How can a small protein cover a surface on which hydrocarbon side chains, charges and exposed backbone lie side by side? That is the problem posed by this site on a zinc ribbon domain-containing protein from the Terrabacteria group, approached here with an 88-residue minibinder. All structures and binding effects described are computational estimates, and only experiments could confirm them.

Target sequence: MATFVVTEDGALWIADRRSEHVQCARGGNILSAGEMAFAVDRGTVRVAEVSNQSTGYCPEGESWEAVDSVLSKTGMDYPPGFTNTFTFRRCPRCKTTNIVKENSFVCGYCGNDLPTVWNFS

Starting binder: MKAEVEEEDDYVVIRFTDVTPEELQEILKLVLSLMGVLLKEPETAEEFIEMIKERRLRRGEFKAIRIDVDPGKLILKLERRRRRRRRR

Predicted structure:
Amino acid sequence: MATFVVTEDGALWIADRRSEHVQCARGGNILSAGEMAFAVDRGTVRVAEVSNQSTGYCPEGESWEAVDSVLSKTGMDYPPGFTNTFTFRRCPRCKTTNIVKENSFVCGYCGNDLPTVWNFS
Amino acid sequence: MKAEVEEEDDYVVIRFTDVTPEELQEILKLVLSLMGVLLKEPETAEEFIEMIKERRLRRGEFKAIRIDVDPGKLILKLERRRRRRRRR
Repeated sequence: MATFVVTEDGALWIADRRSEHVQCARGGNILSAGEMAFAVDRGTVRVAEVSNQSTGYCPEGESWEAVDSVLSKTGMDYPPGFTNTFTFRRCPRCKTTNIVKENSFVCGYCGNDLPTVWNFS
Repeated sequence: MKAEVEEEDDYVVIRFTDVTPEELQEILKLVLSLMGVLLKEPETAEEFIEMIKERRLRRGEFKAIRIDVDPGKLILKLERRRRRRRRR
């Protein structure tokens, strides 16, 4: 797995999975962020897995549009959407970033309810 | 295919022109191999040994890459791992 960012100017950045998405974007605005895995089949490179898993940016699943745009230019085969989609919410009580699991909008750290609308602005 | 290389303090920028689709695939494969992010396991023992040899020689130099593709063109910006720390 590698870290990816799609920057506001539409470029794709790939980094070591230990790199933070914010560093990869140099603190700038982004269109999408997450994790990406690549494979080689019969000499041809393709995207095997791609997610929006980025706690630094917490992008919604709709950010796929930006990933689709940059990947379409590369000539690599890639999935029709995120192979794993994450929903992020900030707990209004403890301020901790949560990944919503199985439609359970409850903070895993303090038990407070999480908003059903994206709240990282 | 033509390639122009520009070195900066933290980056190597490579600009390719007249790139065919096949050349683009090979360049992307090489760059992703340098980043150590390829997932596929080799189909033969020879492929496995080859991947280890390549990894030994070029892995770890760059922490990030920027990939910009246009028709017949590719721009790579490879960010160096710079840190030689100092103390604790």

The binder's first helix and the following loop lie against the target's Phe38, Val40, Thr74 and Met76, while its third strand pairs with the target's Leu12 and Ile14. Mutations are always in the binder. Each variant is built on and compared with the baseline, the best design so far.

## Variant 1: K2R

Lys2, in the first strand, has no stable contact with the target. Predicted affinity is essentially unchanged. Arginine keeps the charge and is equally uninvolved, so the baseline stands.

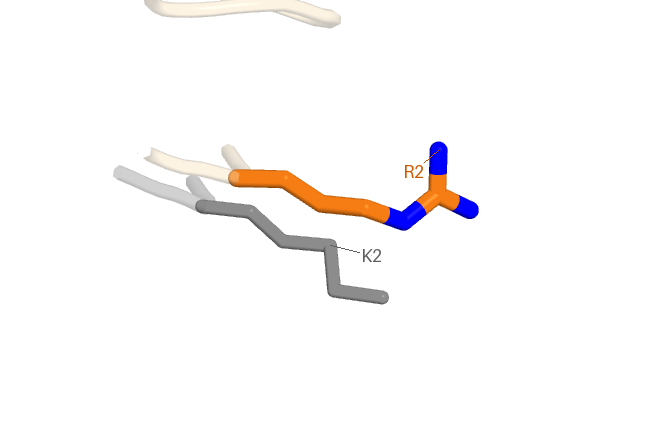
K2R has no target residue near enough to draw; in all close-ups the old side chain is gray, the new one orange and target residues blue. Dashes in these pictures mark polar contacts in a single prediction; the discussion ignores those that don't recur across predictions.

## Variant 2: A64L

Ala64, in the third strand, rests against the target's Trp13. Predicted affinity falls, and alanine stays. Leucine additionally reaches target Ala15 and Cys24, but its bulk may crowd the paired strands. More contact need not mean a better fit.

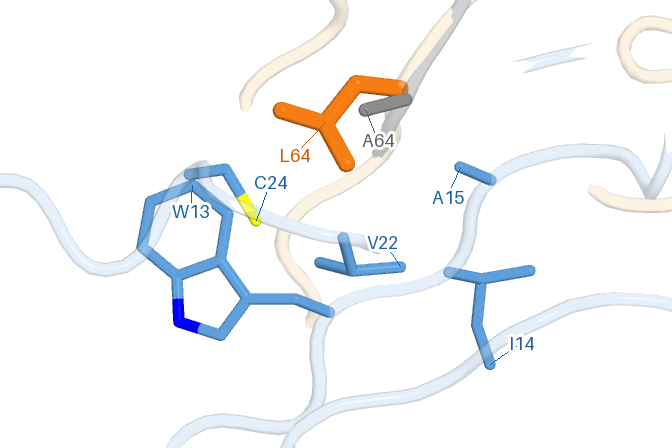
A64L with target Trp13, Ala15 and Cys24.

## Variant 3: R66E+I67V+V69A

In the third strand, Arg66 forms a salt bridge with target Asp9 and lies on Ala11 and Trp13. Ile67 pairs with the backbone of target Leu12, and Val69 touches target Lys73 and Thr74. A large predicted loss rules this variant out. Backbone pairing survives, but glutamate loses the salt bridge and alanine no longer reaches Thr74. Charge reversal and reduced packing could both contribute.

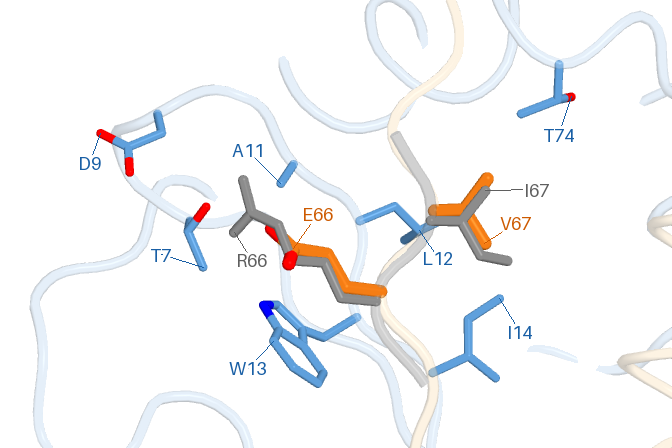
R66E and I67V with target Asp9, Leu12 and Trp13.

## Variant 4: R66K

Lysine replaces Arg66, the partner of target Asp9, Ala11 and Trp13. Predicted affinity holds steady, leaving the baseline in place. All three contacts persist, suggesting that either long, positive side chain can serve here.

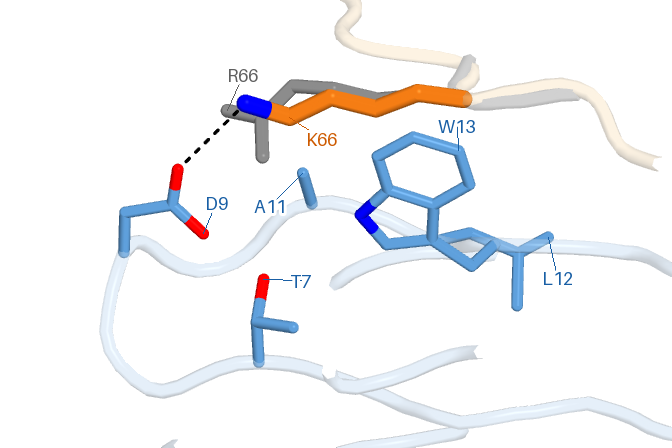
R66K with target Asp9, Ala11 and Trp13.

## Variant 5: L38R

The binder's Leu38, in the loop after the helix, covers target Phe38 and Val40. The result is a predicted loss, and leucine is kept. Arginine only grazes Phe38, and the neighboring Leu39 loses its backbone hydrogen bond to that target residue. A charged group probably suits this hydrophobic patch poorly.

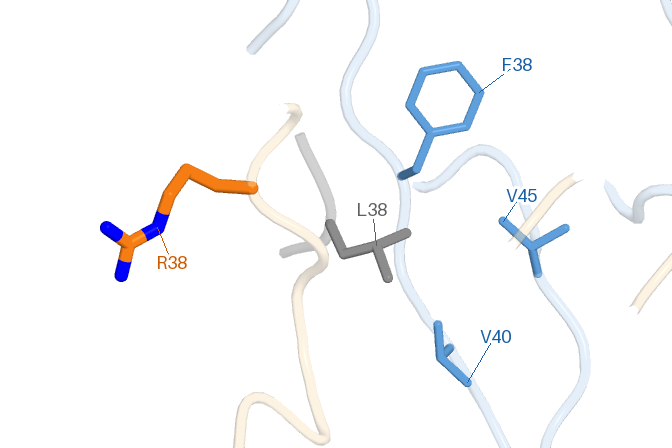
L38R with target Phe38, Val40 and Val45.

## Variant 6: L24M

Leu24, in the helix, leans on target Thr74. Predicted affinity barely moves, and the mutation is not adopted. Methionine makes only marginal contact with Thr74, so close packing here seems to matter little.

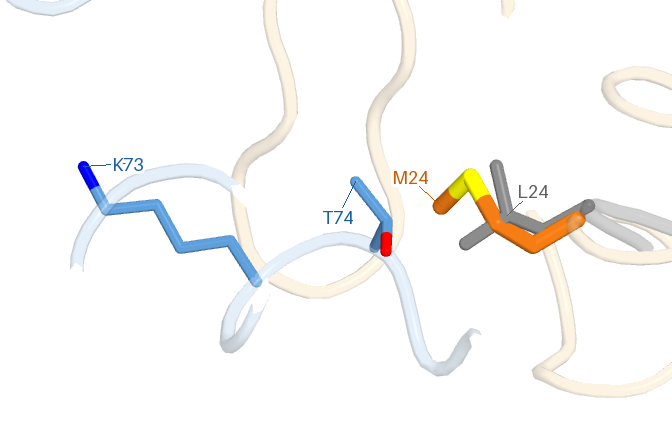
L24M with target Lys73 and Thr74.

## Variant 7: Y11L+E26A+I65R

Tyr11, in the second strand, brushes target Trp13 and Arg26, and the helix's Glu26 grazes target Gly43. Ile65 both packs against target Ile14 and pairs with its backbone. Predicted affinity falls sharply, and the variant is dropped. No reliable binding arrangement emerges. Placing a charge against Ile14 is a plausible cause, although the mutations cannot be separated.

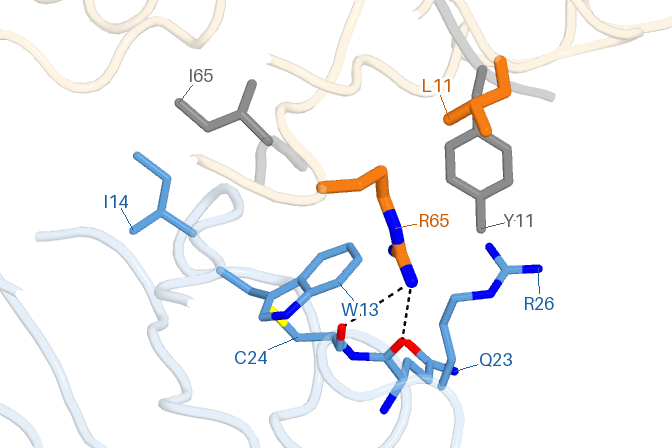
I65R and Y11L with target Trp13, Ile14 and Arg26.

## Variant 8: E26Y+L28A+L38M

Glu26 lies just within reach of target Gly43, the helix's Leu28 sits on target Met76, and Leu38 covers target Phe38 and Val40. Together the mutations give a predicted loss and are discarded. Tyrosine finds no lasting partner, while alanine and methionine only skim target Val45 and Met1, respectively. Giving up two hydrophobic contacts at once is the likely cost.

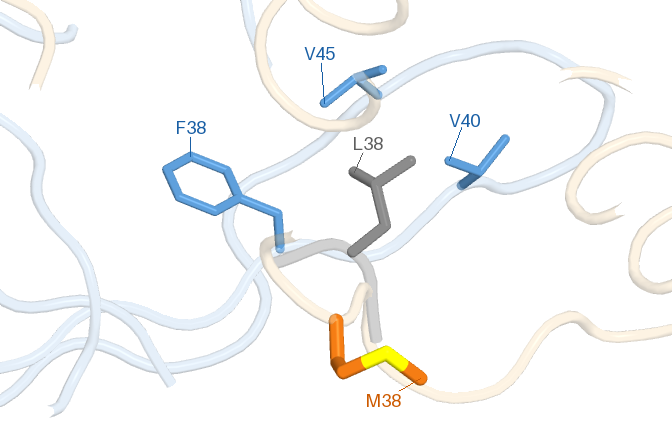
L38M with target Phe38, Val40 and Val45.

## Variant 9: Y11Q+A64P+V69E

Tyr11 lightly touches target Trp13 and Arg26, Ala64 rests on the same tryptophan, and Val69 meets target Lys73 and Thr74. The predicted loss is large, so the baseline remains. The complex cannot be modelled with confidence. Proline may distort the pairing strand, but either accompanying mutation could share responsibility.

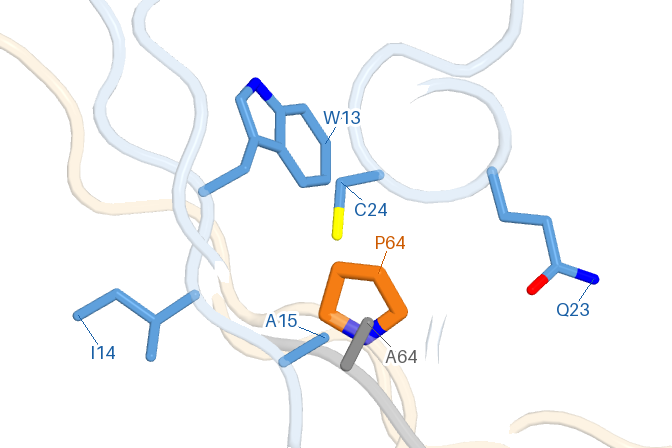
A64P with target Trp13, Ile14 and Ala15.

## Variant 10: L28V

Valine replaces Leu28, which contacts target Met76. There is no appreciable change in predicted affinity, and leucine remains. Valine still reaches Met76, so a somewhat smaller hydrophobic residue appears sufficient.

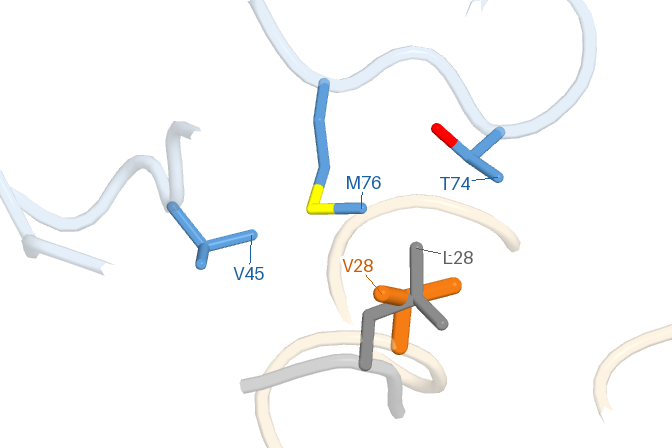
L28V with target Val45, Thr74 and Met76.

## Variant 11: K29R+I67S+E79D

The helix's Lys29 lies on target Val40 and hydrogen-bonds to the backbone of Gly43. Ile67 pairs with target Leu12, and Glu79, in the fourth strand, grazes target Trp13. Predicted affinity falls steeply, and none is retained. Arginine spreads over target Val40, Gly43 and Val45 without the hydrogen bond, serine keeps the pairing, and aspartate loses contact. These changes hardly explain so large an effect; serine might weaken the strand or the binder's own core.

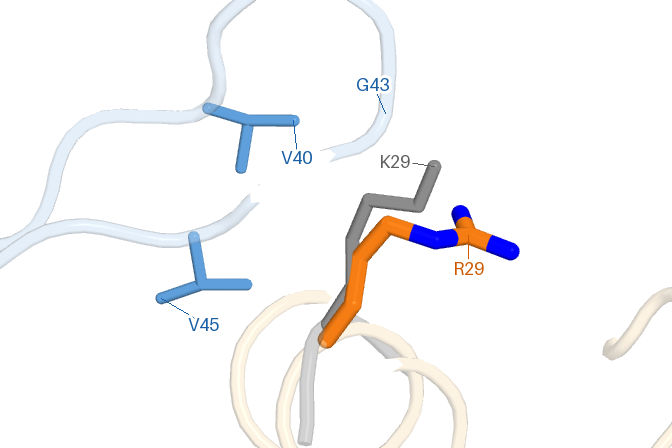
K29R with target Val40, Gly43 and Val45.

## Variant 12: L32M

Leu32, in the helix, presses against target Phe38. The mutation is neutral for predicted affinity and is not carried forward. Methionine preserves the contact, as might be expected of a similarly sized nonpolar side chain.

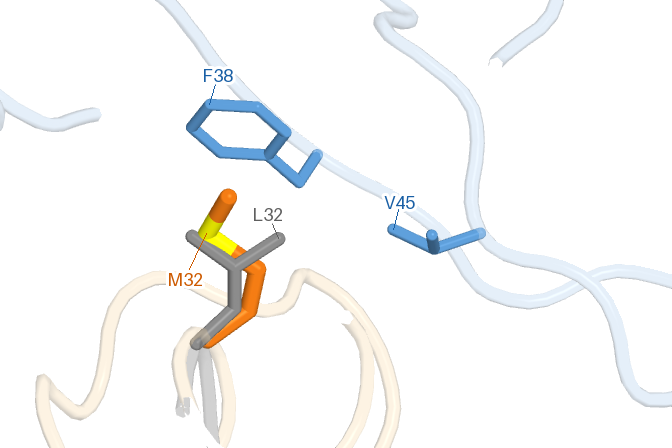
L32M with target Phe38 and Val45.

## Variant 13: D68P

Asp68, in the third strand, makes only glancing contact with target Ala11. Proline brings a large predicted loss and is rejected. No dependable docked structure is obtained. Proline lacks an amide hydrogen and restricts the backbone, so it probably disrupts the strand right beside the pairing residue Ile67.

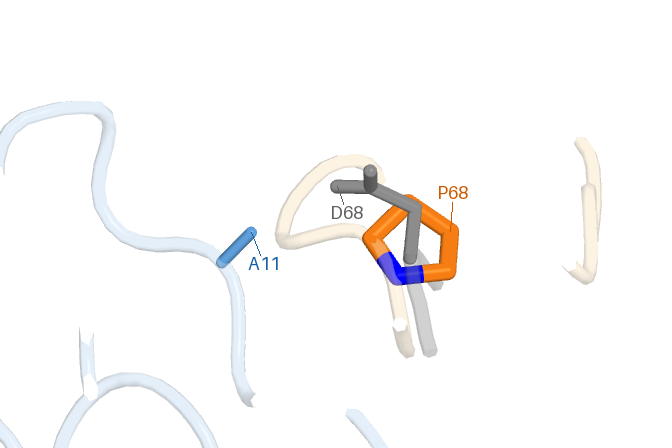
D68P with target Ala11.

## Variant 14: V37I

Val37, in the loop, contacts target Ala2 and Phe38. Predicted affinity rises, and this variant becomes the baseline. Isoleucine has the same partners, and its extra carbon may fill the space between them better. The gain comes even though binder Leu39 loses its backbone hydrogen bond to target Phe38 and its contact with Ala39.

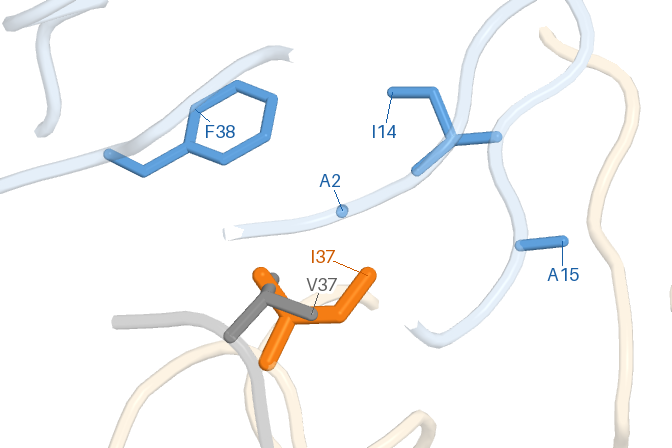
V37I with target Ala2, Ile14, Ala15 and Phe38.

## Variant 15: L28M+K29F+R66E

In this baseline, Leu28 touches target Thr74 and Met76, and Lys29 spans target Val40, Gly43 and Val45. Arg66 bridges to target Asp9 across Ala11 and Trp13. The combination gives a predicted loss and is set aside. Methionine loses Thr74, phenylalanine loses Gly43, and glutamate retains only Ala11. Both variants containing R66E fare poorly, consistent with repulsion from Asp9, though neither isolates it.

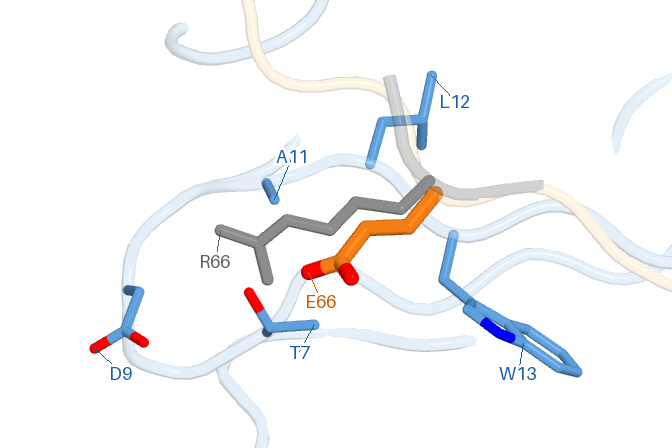
R66E with target Asp9, Ala11 and Trp13.

## Variant 16: L74I

The binder's Leu74, in the fourth strand, has no persistent target partner. Predicted affinity stays level, so the baseline is unchanged. Isoleucine likewise remains out of contact.

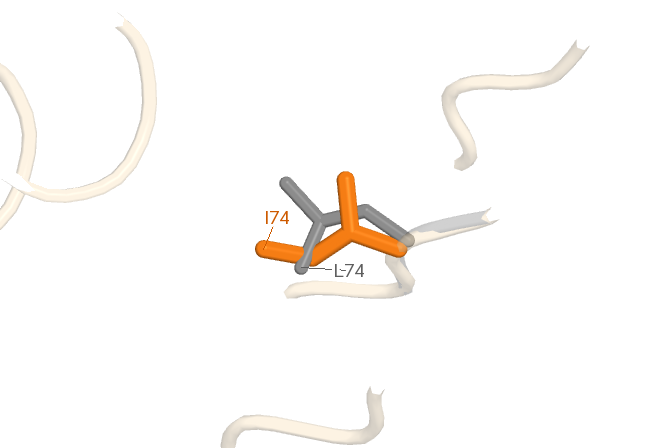
L74I, with no target residue close enough to draw.

## Variant 17: Q25L+L28H+V69S

The helix's Gln25 lies on target Thr44 and hydrogen-bonds to the backbone of Val45. Leu28 contacts target Thr74 and Met76, and Val69 contacts Lys73 and Thr74. Predicted affinity falls, and the variant is not kept. Leu25 shifts to target Gly75 and Met76, while histidine and serine retain their predecessors' partners. Their greater polarity may be unfavorable here, but the lost hydrogen bond could also count.

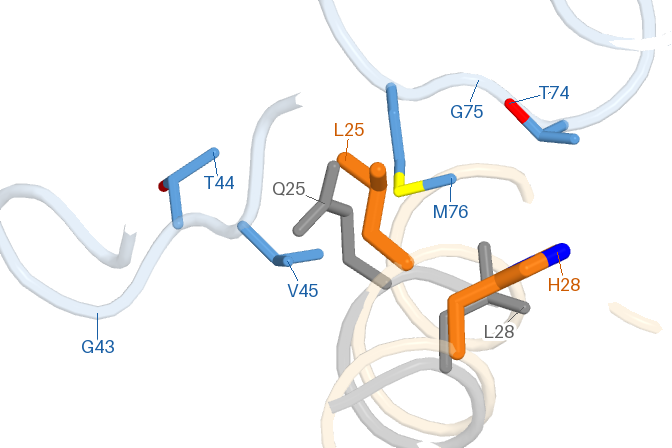
Q25L and L28H with target Thr44, Val45, Thr74 and Met76.

## Variant 18: L32K

Lysine replaces Leu32, which rests on target Phe38. A large predicted loss follows, and leucine stays. Lysine still meets Phe38, but binder Leu38 loses target Phe38 and Val40, and binder Ile65 no longer packs on target Ile14. Since methionine is tolerated, the likely problem is a charge that unsettles the whole hydrophobic cluster.

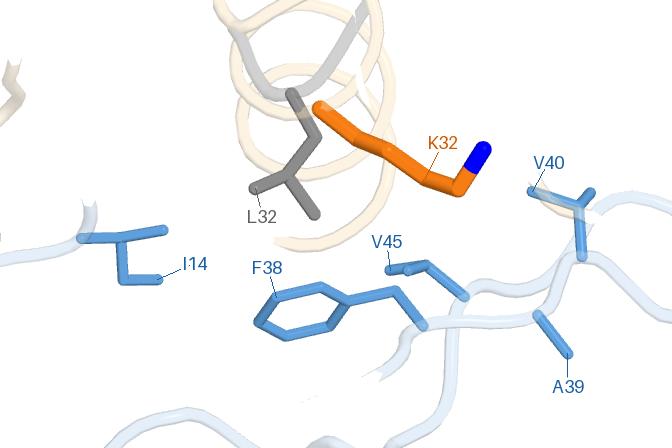
L32K with target Ile14, Phe38 and Val40.

## Variant 19: Q25L+K29W+L30A

Gln25 touches target Thr44 and the backbone of Val45. Lys29 spans target Val40, Gly43 and Val45, hydrogen-bonding to Gly43, while Leu30 has no regular target contact. The result is a predicted gain, and all three join the baseline. Leu25 settles on target Gly75 and Met76, tryptophan covers lysine's three partners, and alanine stays clear. Binder Leu38 and Lys40 also pick up target Ala39 and Val40, respectively. Broader nonpolar coverage may outweigh two lost hydrogen bonds, but no single mutation can be credited; Q25L also appears in unsuccessful variant 17.

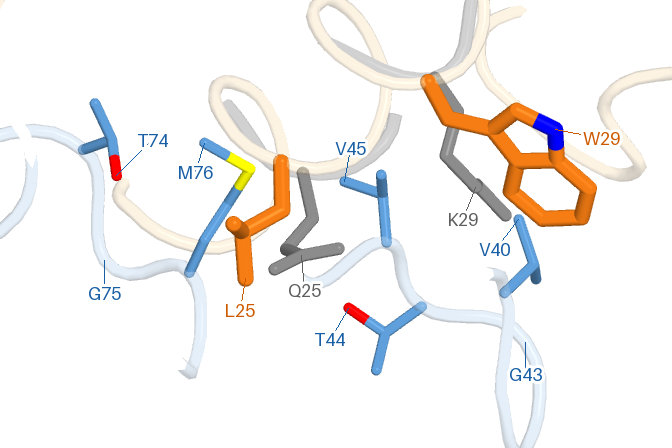
Q25L and K29W with target Val40, Gly43, Val45, Gly75 and Met76.

## The resulting design

Variant 19 is the best overall, carrying Q25L+K29W+L30A+V37I. Its predicted affinity is far above that of the starting binder, and its interface is modelled with confidence.

Final binder: MKAEVEEEDDYVVIRFTDVTPEELLEILWAVLSLMGILLKEPETAEEFIEMIKERRLRRGEFKAIRIDVDPGKLILKLERRRRRRRRR

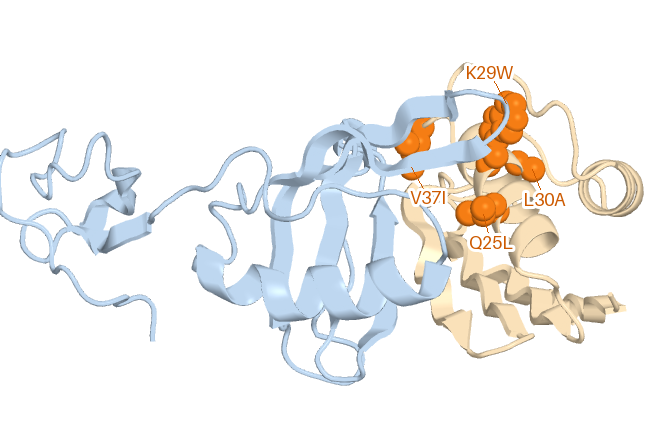
The whole final complex, with the target pale blue, the binder pale orange and side chains that differ from the start as orange spheres.

## What the target asks of a binder

The predictions favor nonpolar side chains around target Phe38 and Val40: leucine or methionine at binder position 32, isoleucine over valine at 37, and leucine at 38. Leucine or valine at 28 suits target Met76. Leu25 and Trp29 extend this surface, although they are supported only as part of a combination.

They also favor an intact third strand, which in the final model pairs through Lys63, Ile65 and Ile67 with target Asp16, Ile14 and Leu12. Position 64 does better with alanine than leucine, and 66 accepts arginine or lysine opposite target Asp9. Keeping hydrophobic residues at 65, 67 and 69 seems prudent, though none is tested alone. At the margins, binder Glu79 and Arg81 form salt bridges with target Arg26 and Asp16, and binder Tyr11 hydrogen-bonds to Arg26, with their individual value unknown.

The predictions argue against positive charge at 32 or 38, added bulk at 64, proline in the pairing strand and, less certainly, negative charge facing target Asp9.